# Substitutions in a minibinder against a DinB superfamily protein

The target is a DinB superfamily protein from Bacteroidota.

Target sequence: MQSQIENVKRTRIFLLDLVKDLTVAELNEVPEGFNNNIIWNLGHLVWAQQGICYLRAGMEPKVDASLLTPFRSGTKPEGLIDEPAIAVIKQALLSTIDQLEQDYAASIWQQYTAWTTRYGVELKSIEDALNFLLYHEGMHAGYIMALKRIVKPALVAG

Starting binder sequence: MTEEQTQEVMQQMMQAGSEEASLEFVRELYADGSITRERAEHFLKIARYYFLLGLHDESALNQ

The predicted pose of the binder on its target:
């Protein structure tokens, strides 16, 4: 499980590097044919990890719930997310995985309430949840990469 | 309260069709003496977060 948590951390670092050159406007753009934007997807990763790892185990979220509610599944961007809010989301992307790593090393999961994701994957333990979390991170990383190609297209040099 | 009892309460809360039903379930457990006040406060808080964060929409019942 430590390798799964490390891979999630690596993916989060990759995403932060990927988006570091984007402006507030680019992070908030909802391109034609898309339902959301890059900043929503970053917040959604924070929301998902908290729900999957803590709420499903009968624990409170480890971040303020107000950070999570705009990004829950089924929502979409409803206004500009400004620079201070973006900074909070970016910080939470790393701090939540640091907390996950510490909590797993401390063996805090004494139970996990089994559930089946909308993808048909049954999660019966924190270990199942960590395996699924890595797949979920990868799906949104792919989506963010596609969004970036549209909002900040690369030009052919020369 | 045992880990098995916690799982059963959580499962019933997640299977409830609404926040109100989940809260009522927990309140009934407290009223009949099945759980302590501290445990009831905890489960009420978790139920509220569960619905606030939309987790009920993503659950398929695991029966």
């Amino acid at each position: 499980m430590q390798s799964q948590i490390e891979n999630v951390k690596r993916t989060r670092i990759f995403l932060l590097d990927l988006v570091k050159d984007l402006t507030v406007a680019e992070l908030n753009e909802v391109p034609e044919g898309f339902n959301n934007n890059i900043i929503w997807n970053l917040g959604h990763l924070v929301w998902a990890q908290q729900g999957i790892c803590y709420l499903r185990a009968g624990m409170e979220p480890k971040v303020d719930a107000s950070l999570l509610t705009p990004f829950r599944s089924g929502t979409k961007p409803e206004g500009l997310i400004d620079e201070p809010a973006i900074a909070v989301i970016k910080q939470a992307l790393l701090s939540t995985i640091d907390q996950l790593e510490q909590d797993y090393a401390a063996s805090i999961w004494q139970q996990y309430t089994a559930w089946t994701t909308r993808y048909g994957v049954e999660l019966k333990s924190i270990e199942d949840a960590l395996n699924f979390l890595l797949y979920h991170e990868g799906m949104h990383a792919g989506y963010i990469m596609a969004l970036k190609r549209i909002v900040k297209p690369a030009l052919v040099a020369g | 309260m045992t880990e098995e009892q916690t799982q059963e309460v959580m499962q019933q809360m997640m299977q409830a069709g609404s926040e109100e039903a989940s809260l009522e379930f927990v309140r009934e457990l407290y009223a009949d003496g099945s759980i302590t006040r501290e445990r009831a406060e905890h489960f009420l808080k978790i139920a509220r977060y569960y619905f606030l964060l939309g987790l009920h929409d993503e659950s398929a019942l695991n029966q």

All structures and effects described here are model predictions, untested by experiment.

## Step 1: I46W

After I46W, the binder is predicted to bind about as well as the starting design, which is the first reference. In binder helix 3, I46 lies against target loop residues G58, M59 and E60. Tryptophan keeps G58 and M59, leaves E60 and reaches target L55, hydrogen bonding to its backbone.

Elsewhere, binder Y50 gains a hydrogen bond to target R56 and binder A60 meets target R118, while binder Q7 loses its bond to target Y112 and binder Y49 leaves target L55. Gains and losses may cancel, and the substitution is not kept.

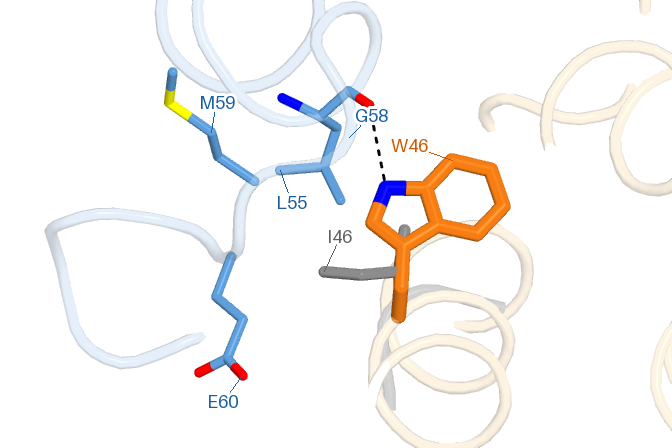
I46W beside target L55, G58, M59 and E60, with the old side chain gray, the new one orange and target residues blue. These views use one predicted model apiece and draw its polar contacts as dashes; the text goes by what most predictions agree on, which may be fewer bonds.

## Step 2: L53E/L55I/E58S

Note: L53E/L55I/E58S is expected to greatly weaken the complex with the target. In the reference, binder L53 nestles among target W47, L55, L68 and T69. Binder L55 touches target W47, G51 and L55, and binder E58 touches W47 and hydrogen bonds to target S73.

The variant cannot be placed reliably, so its contacts are unknown. A charge in the largely nonpolar site of L53 is a plausible cause, but the substitutions are not separated. The reference stands.

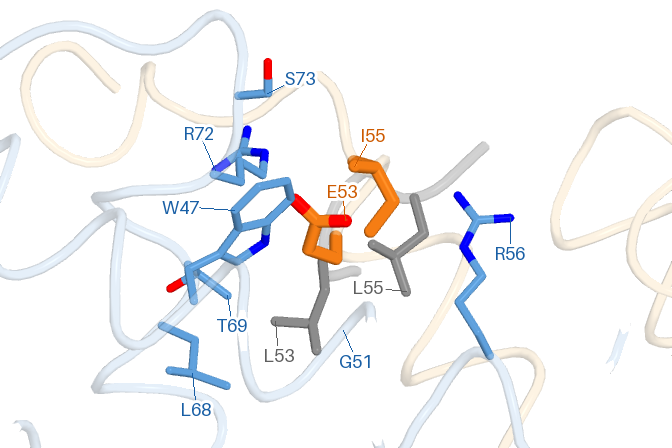
L53E and L55I laid onto the earlier design's pose, near target W47, G51, R56, L68 and T69.

## Step 3: E3R/Q7D/L53E

In silico, E3R/Q7D/L53E should sharply lower affinity for the target. In helix 1 of the reference, E3 touches target Q110, while Q7 touches target Q111 and hydrogen bonds to the Y112 backbone. No dependable binding mode emerges for the variant. Sharing L53E with step 2 adds to the suspicion that a carboxylate is costly to bury here, though the helix 1 changes may contribute. None is kept.

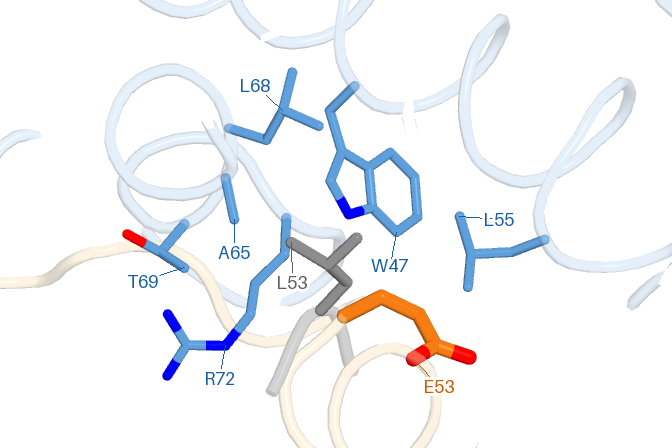
L53E laid onto the earlier design's pose, among target W47, L55, L68 and T69.

## Step 4: M10A

After M10A, the binder is predicted to bind more loosely. Binder M10 reaches from helix 1 to target G58 and T113, whereas alanine makes no lasting contact. A methyl group is probably too short to span the gap, and a new hydrogen bond from binder Q63 to target S73 does not appear to compensate. M10 stays.

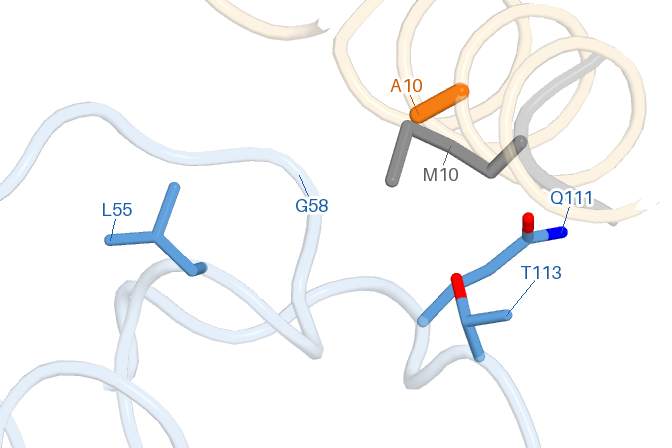
M10A with target L55, G58, Q111 and T113.

## Step 5: L52K

Note: L52K is expected to leave the strength of the complex roughly unchanged. Leucine and lysine both touch target T69 from helix 3. The hydrocarbon stretch of lysine may stand in for leucine while its charge remains in water. The reference is unchanged.

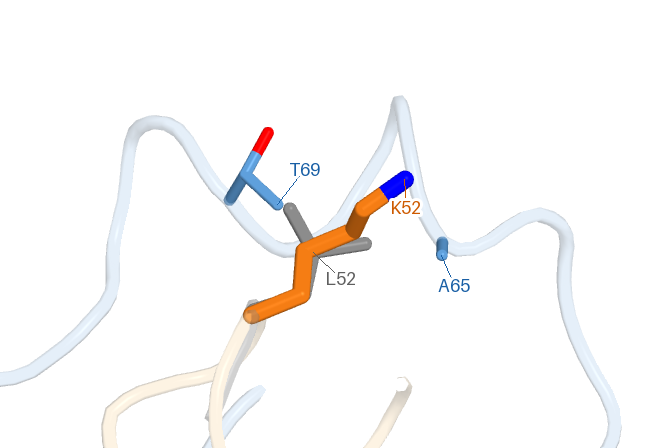
L52K beside target A65 and T69.

## Step 6: Q7A/M14L/Y50M

In silico, Q7A/M14L/Y50M should lower affinity for the target. Alanine at binder position 7 loses the hydrogen bond to target Y112 and only grazes Q111 and T113. Binder M14 rests against target R56 and T113, which leucine hardly reaches. Methionine at binder position 50 makes fuller contact with target L55 and R56 than tyrosine does. The helix 1 losses may outweigh that gain, but individual effects are unresolved. The set is dropped.

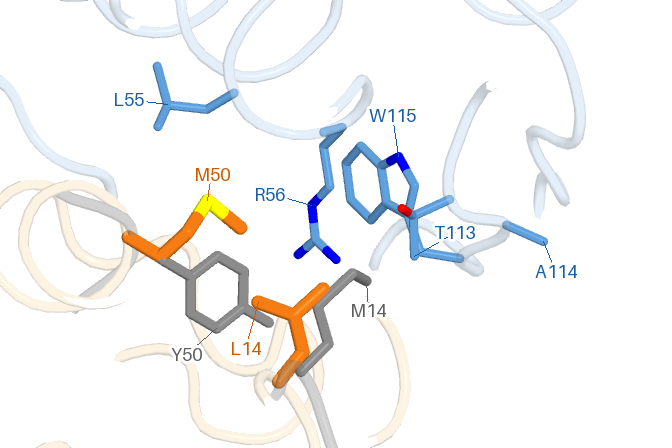
M14L and Y50M near target L55, R56 and T113.

## Step 7: Y50Q

After Y50Q, the binder is predicted to hold the target less tightly. Binder Y50, in helix 3, only brushes target L55 and R56, while glutamine hydrogen bonds to the backbone of that leucine. The bond may not repay the cost of taking an amide out of water, or the ring may help support the binder's own fold. Y50 remains.

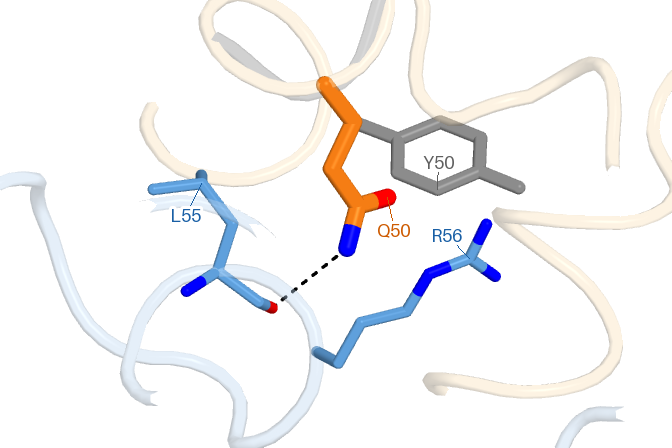
Y50Q beside target L55 and R56.

## Step 8: Y49N/L53I/A60S

Note: Y49N/L53I/A60S is expected to weaken the complex severely. In the reference, binder Y49 spreads across target L55, E60, P61 and A65, binder L53 fills the neighbouring site, and binder A60 touches target T116. The variant's placement is uncertain. Asparagine offers much less surface than tyrosine, and isoleucine branches closer to the backbone than leucine, so either could spoil the fit, and serine may play a part too. The reference stands.

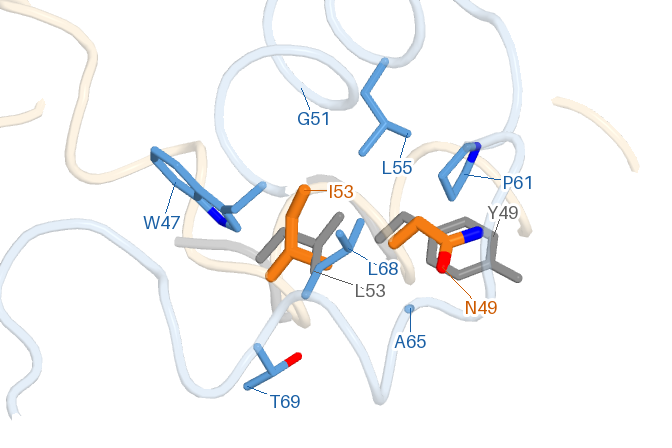
L53I and Y49N with target W47, L55, P61, A65, L68 and T69.

## Step 9: L53G

In silico, L53G should greatly reduce affinity for the target. Glycine removes the binder side chain that sits among target W47, L55, L68 and T69, and no reliable complex is predicted. This step isolates position 53. Lost nonpolar contact is the likely cause, although a more flexible helix 3 could also disturb the backbone hydrogen bond to target W47. L53 is retained.

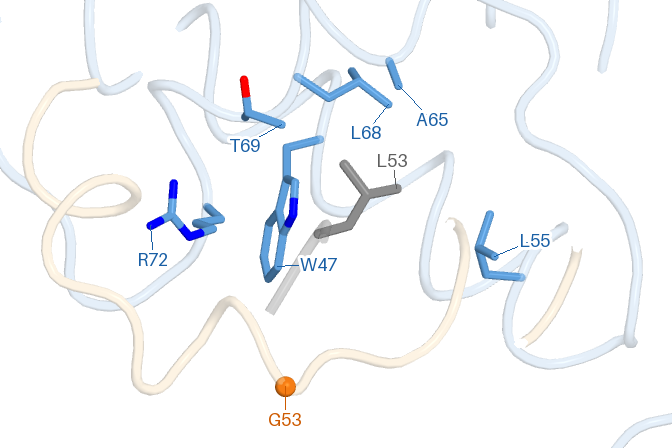
L53G laid onto the earlier design's pose, among target W47, L55, L68 and T69.

## Step 10: E3P

After E3P, the binder is predicted to bind tighter. Both residues touch target Q110, so the contacts do not explain the gain. Proline is often well accommodated in the first turn of a helix and may steady the start of binder helix 1. The E3P variant becomes the reference.

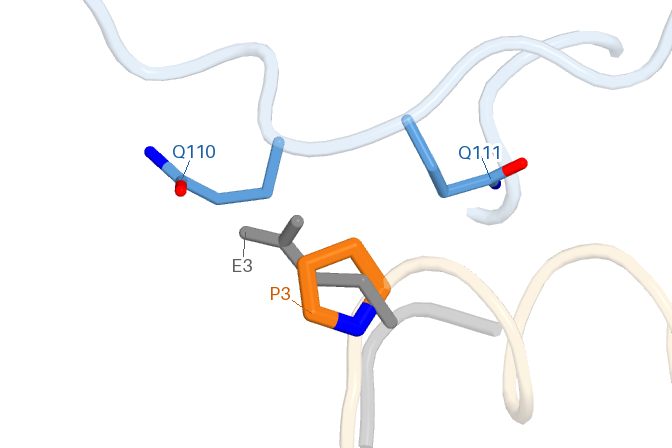
E3P beside target Q110 and Q111.

## Step 11: M14R/L55V/L61P

Note: M14R/L55V/L61P is expected to make the complex much weaker. In the reference, binder M14 touches target T113 and binder L61 skims target R118. Binder L55, in helix 4, fits against target W47, G51 and L55, and its backbone hydrogen bonds to target R56.

The variant has no trustworthy placement. Valine may be too short, arginine may be repelled by nearby target R56, and proline may distort the binder's tail. These possibilities are not separated, and the set is dropped.

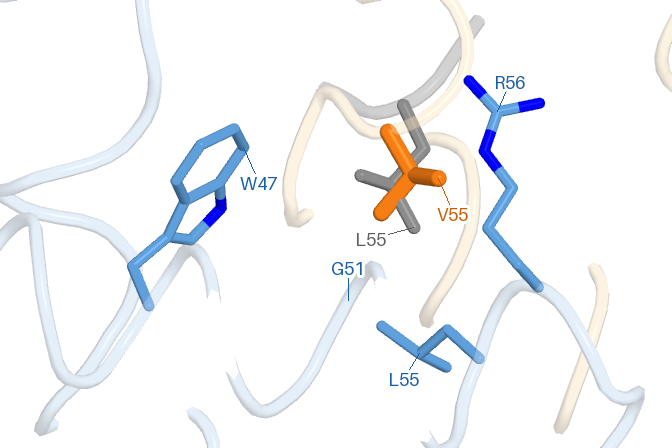
L55V with target W47, G51, L55 and R56.

## Step 12: Y50F

In silico, Y50F should not appreciably alter affinity for the target. Phenylalanine settles against target R56, which tyrosine only brushes. Taken with Y50Q, this suggests that the ring matters more than the hydroxyl at binder position 50. The reference does not change.

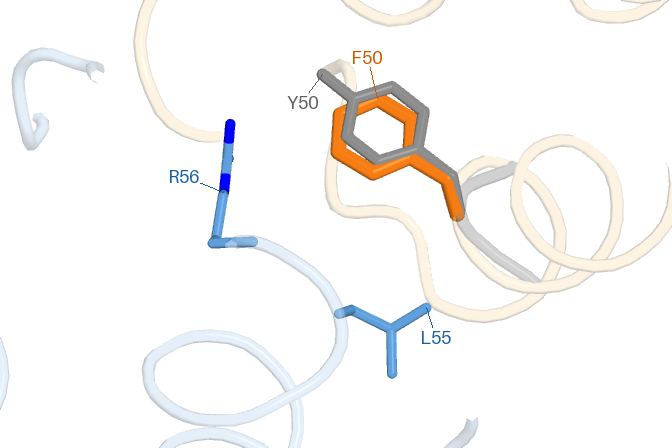
Y50F beside target L55 and R56.

## Step 13: Q7R

After Q7R, the binder is predicted to bind much as before. Binder Q7 hydrogen bonds to the backbone of target Y112, while arginine lies along target Q111 instead. Contact from the long side chain may offset the lost bond. The reference again stays as it is.

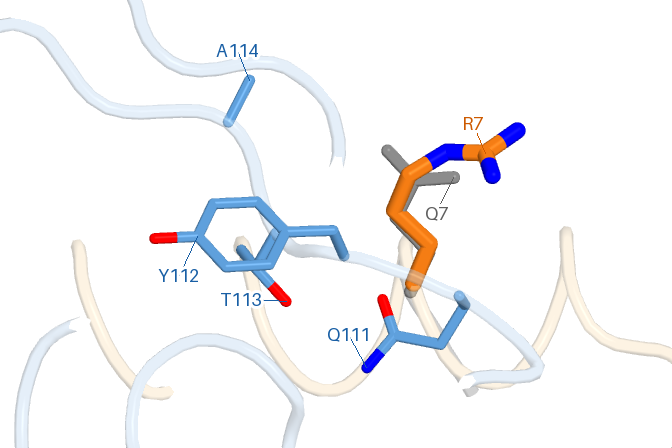
Q7R near target Q111, Y112, T113 and A114.

## Step 14: I46T

Note: I46T is expected to weaken the complex substantially. Threonine touches target G58 and hydrogen bonds to its backbone, but gives up isoleucine's contacts with M59 and E60. Binder L52 gains a backbone hydrogen bond to target R72, and binder Y49 leaves target L55.

That last loss also occurs with the tolerated I46W, so reduced nonpolar bulk at position 46 is the likelier explanation. I46 is retained.

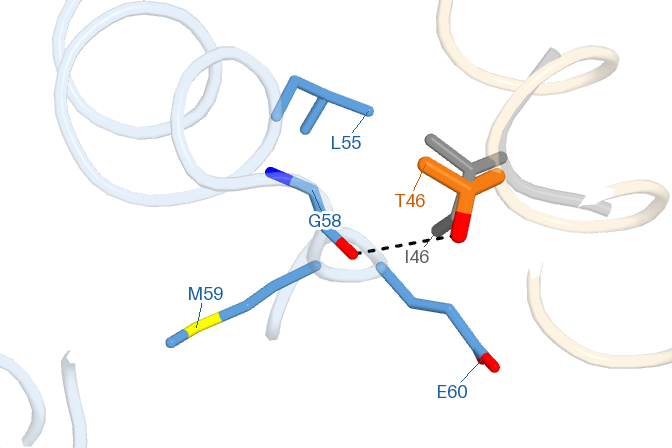
I46T with target L55, G58, M59 and E60.

## Step 15: I46F/Y49W/L55F

In silico, I46F/Y49W/L55F should lower affinity steeply. In the reference, binder I46 and Y49 together cover target G58 through P61, and binder L55 sits against target W47, G51 and L55. All three side chains grow, and the variant cannot be positioned with confidence. Crowding is plausible, perhaps at binder position 49 or 55, since position 46 accepts tryptophan. None is kept.

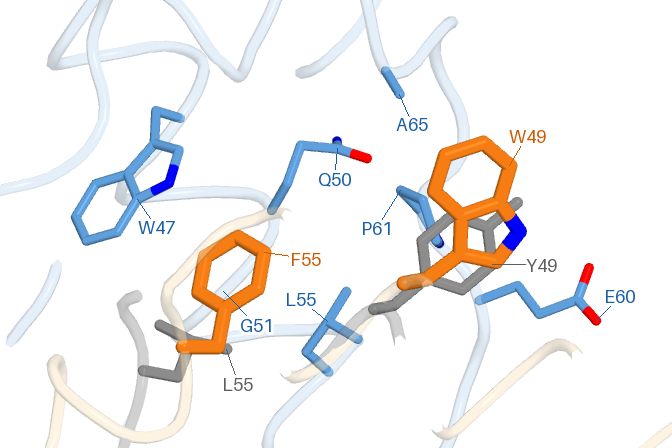
L55F and Y49W near target W47, G51, L55, E60, P61 and A65.

## Step 16: K45A/L53A/N62D

After K45A/L53A/N62D, the binder is predicted to bind far more loosely. Alanine cannot form the salt bridge that binder K45 makes with target E60, and it offers little of the surface that binder L53 presents to target L55, L68 and T69. Binder N62 has only glancing contact with target S73 and R118. The new contacts are unresolved. The result echoes L53G, but the salt bridge's share is unknown. The reference stands.

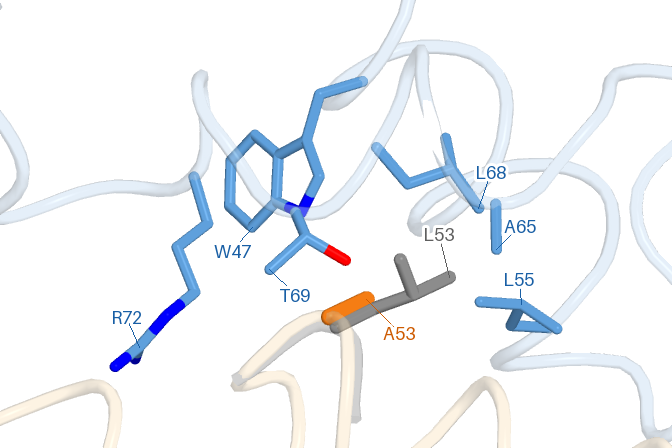
L53A among target W47, L55, L68 and T69.

## Step 17: Q7R/M10L/Y50F

Note: Q7R/M10L/Y50F is expected to strengthen the complex with the target. Binder R7 trades the bond to target Y112 for contact with Q111, binder L10 keeps target G58 but not T113, and binder F50 closes onto target R56. Binder T6 and Y49 lose contact with target Q111 and L55, respectively.

These contacts do not clearly explain the gain. Q7R and Y50F are each about neutral alone, which points to M10L or a combined effect, but M10L is not tested alone. All three join E3P in the new reference.

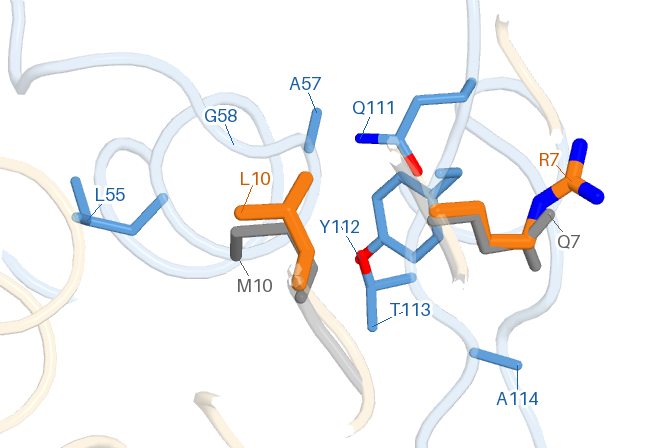
M10L and Q7R near target G58, Q111, Y112 and T113.

## Step 18: Y49F/F50M/L53A

In silico, Y49F/F50M/L53A should cut affinity sharply. In the reference, binder Y49 covers target E60, P61 and A65, binder F50 meets target R56, and binder L53 occupies the site beside target W47. No reliable arrangement is predicted for the variant. Shortening L53 is the leading suspect given step 9, although the lost hydroxyl at 49 and ring at 50 may add to it. The set is dropped.

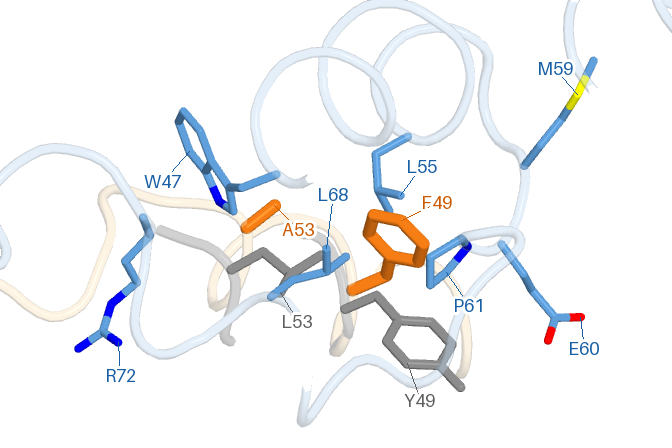
Y49F and L53A laid onto the earlier design's pose, near target W47, L55, E60, P61 and L68.

## The final design and what the target favors

The best design overall is E3P/Q7R/M10L/Y50F, from step 17. It is predicted to bind far better than the start, with a confidently modelled interface.

Final binder sequence: MTPEQTREVLQQMMQAGSEEASLEFVRELYADGSITRERAEHFLKIARYFFLLGLHDESALNQ

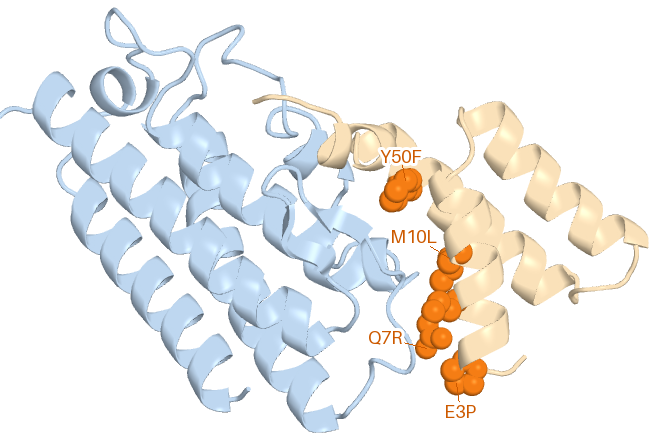
The final complex, with the target pale blue, the binder pale orange and the E3P/Q7R/M10L/Y50F side chains as orange spheres.

The predictions favor a nonpolar core built on binder L53, set among target W47, L55, L68 and T69, and a bulky hydrophobic residue at binder position 46, over target G58 and M59. Binder Y49, binder L55 and the salt bridge from K45 to target E60 persist in the best design, though they are changed only alongside other residues.

Around this core, the predictions favor an aromatic ring at binder position 50 near target R56, leucine or methionine at 10 to reach target G58, and proline at 3. Binder position 7 accepts glutamine or arginine, and 52 accepts leucine or lysine.

They disfavor shrinking or charging binder position 53, truncating 10, and enlarging 46, 49 and 55 together. They also disfavor trading the nonpolar surface at 46 or 50 for a smaller polar side chain, even one that gains a hydrogen bond.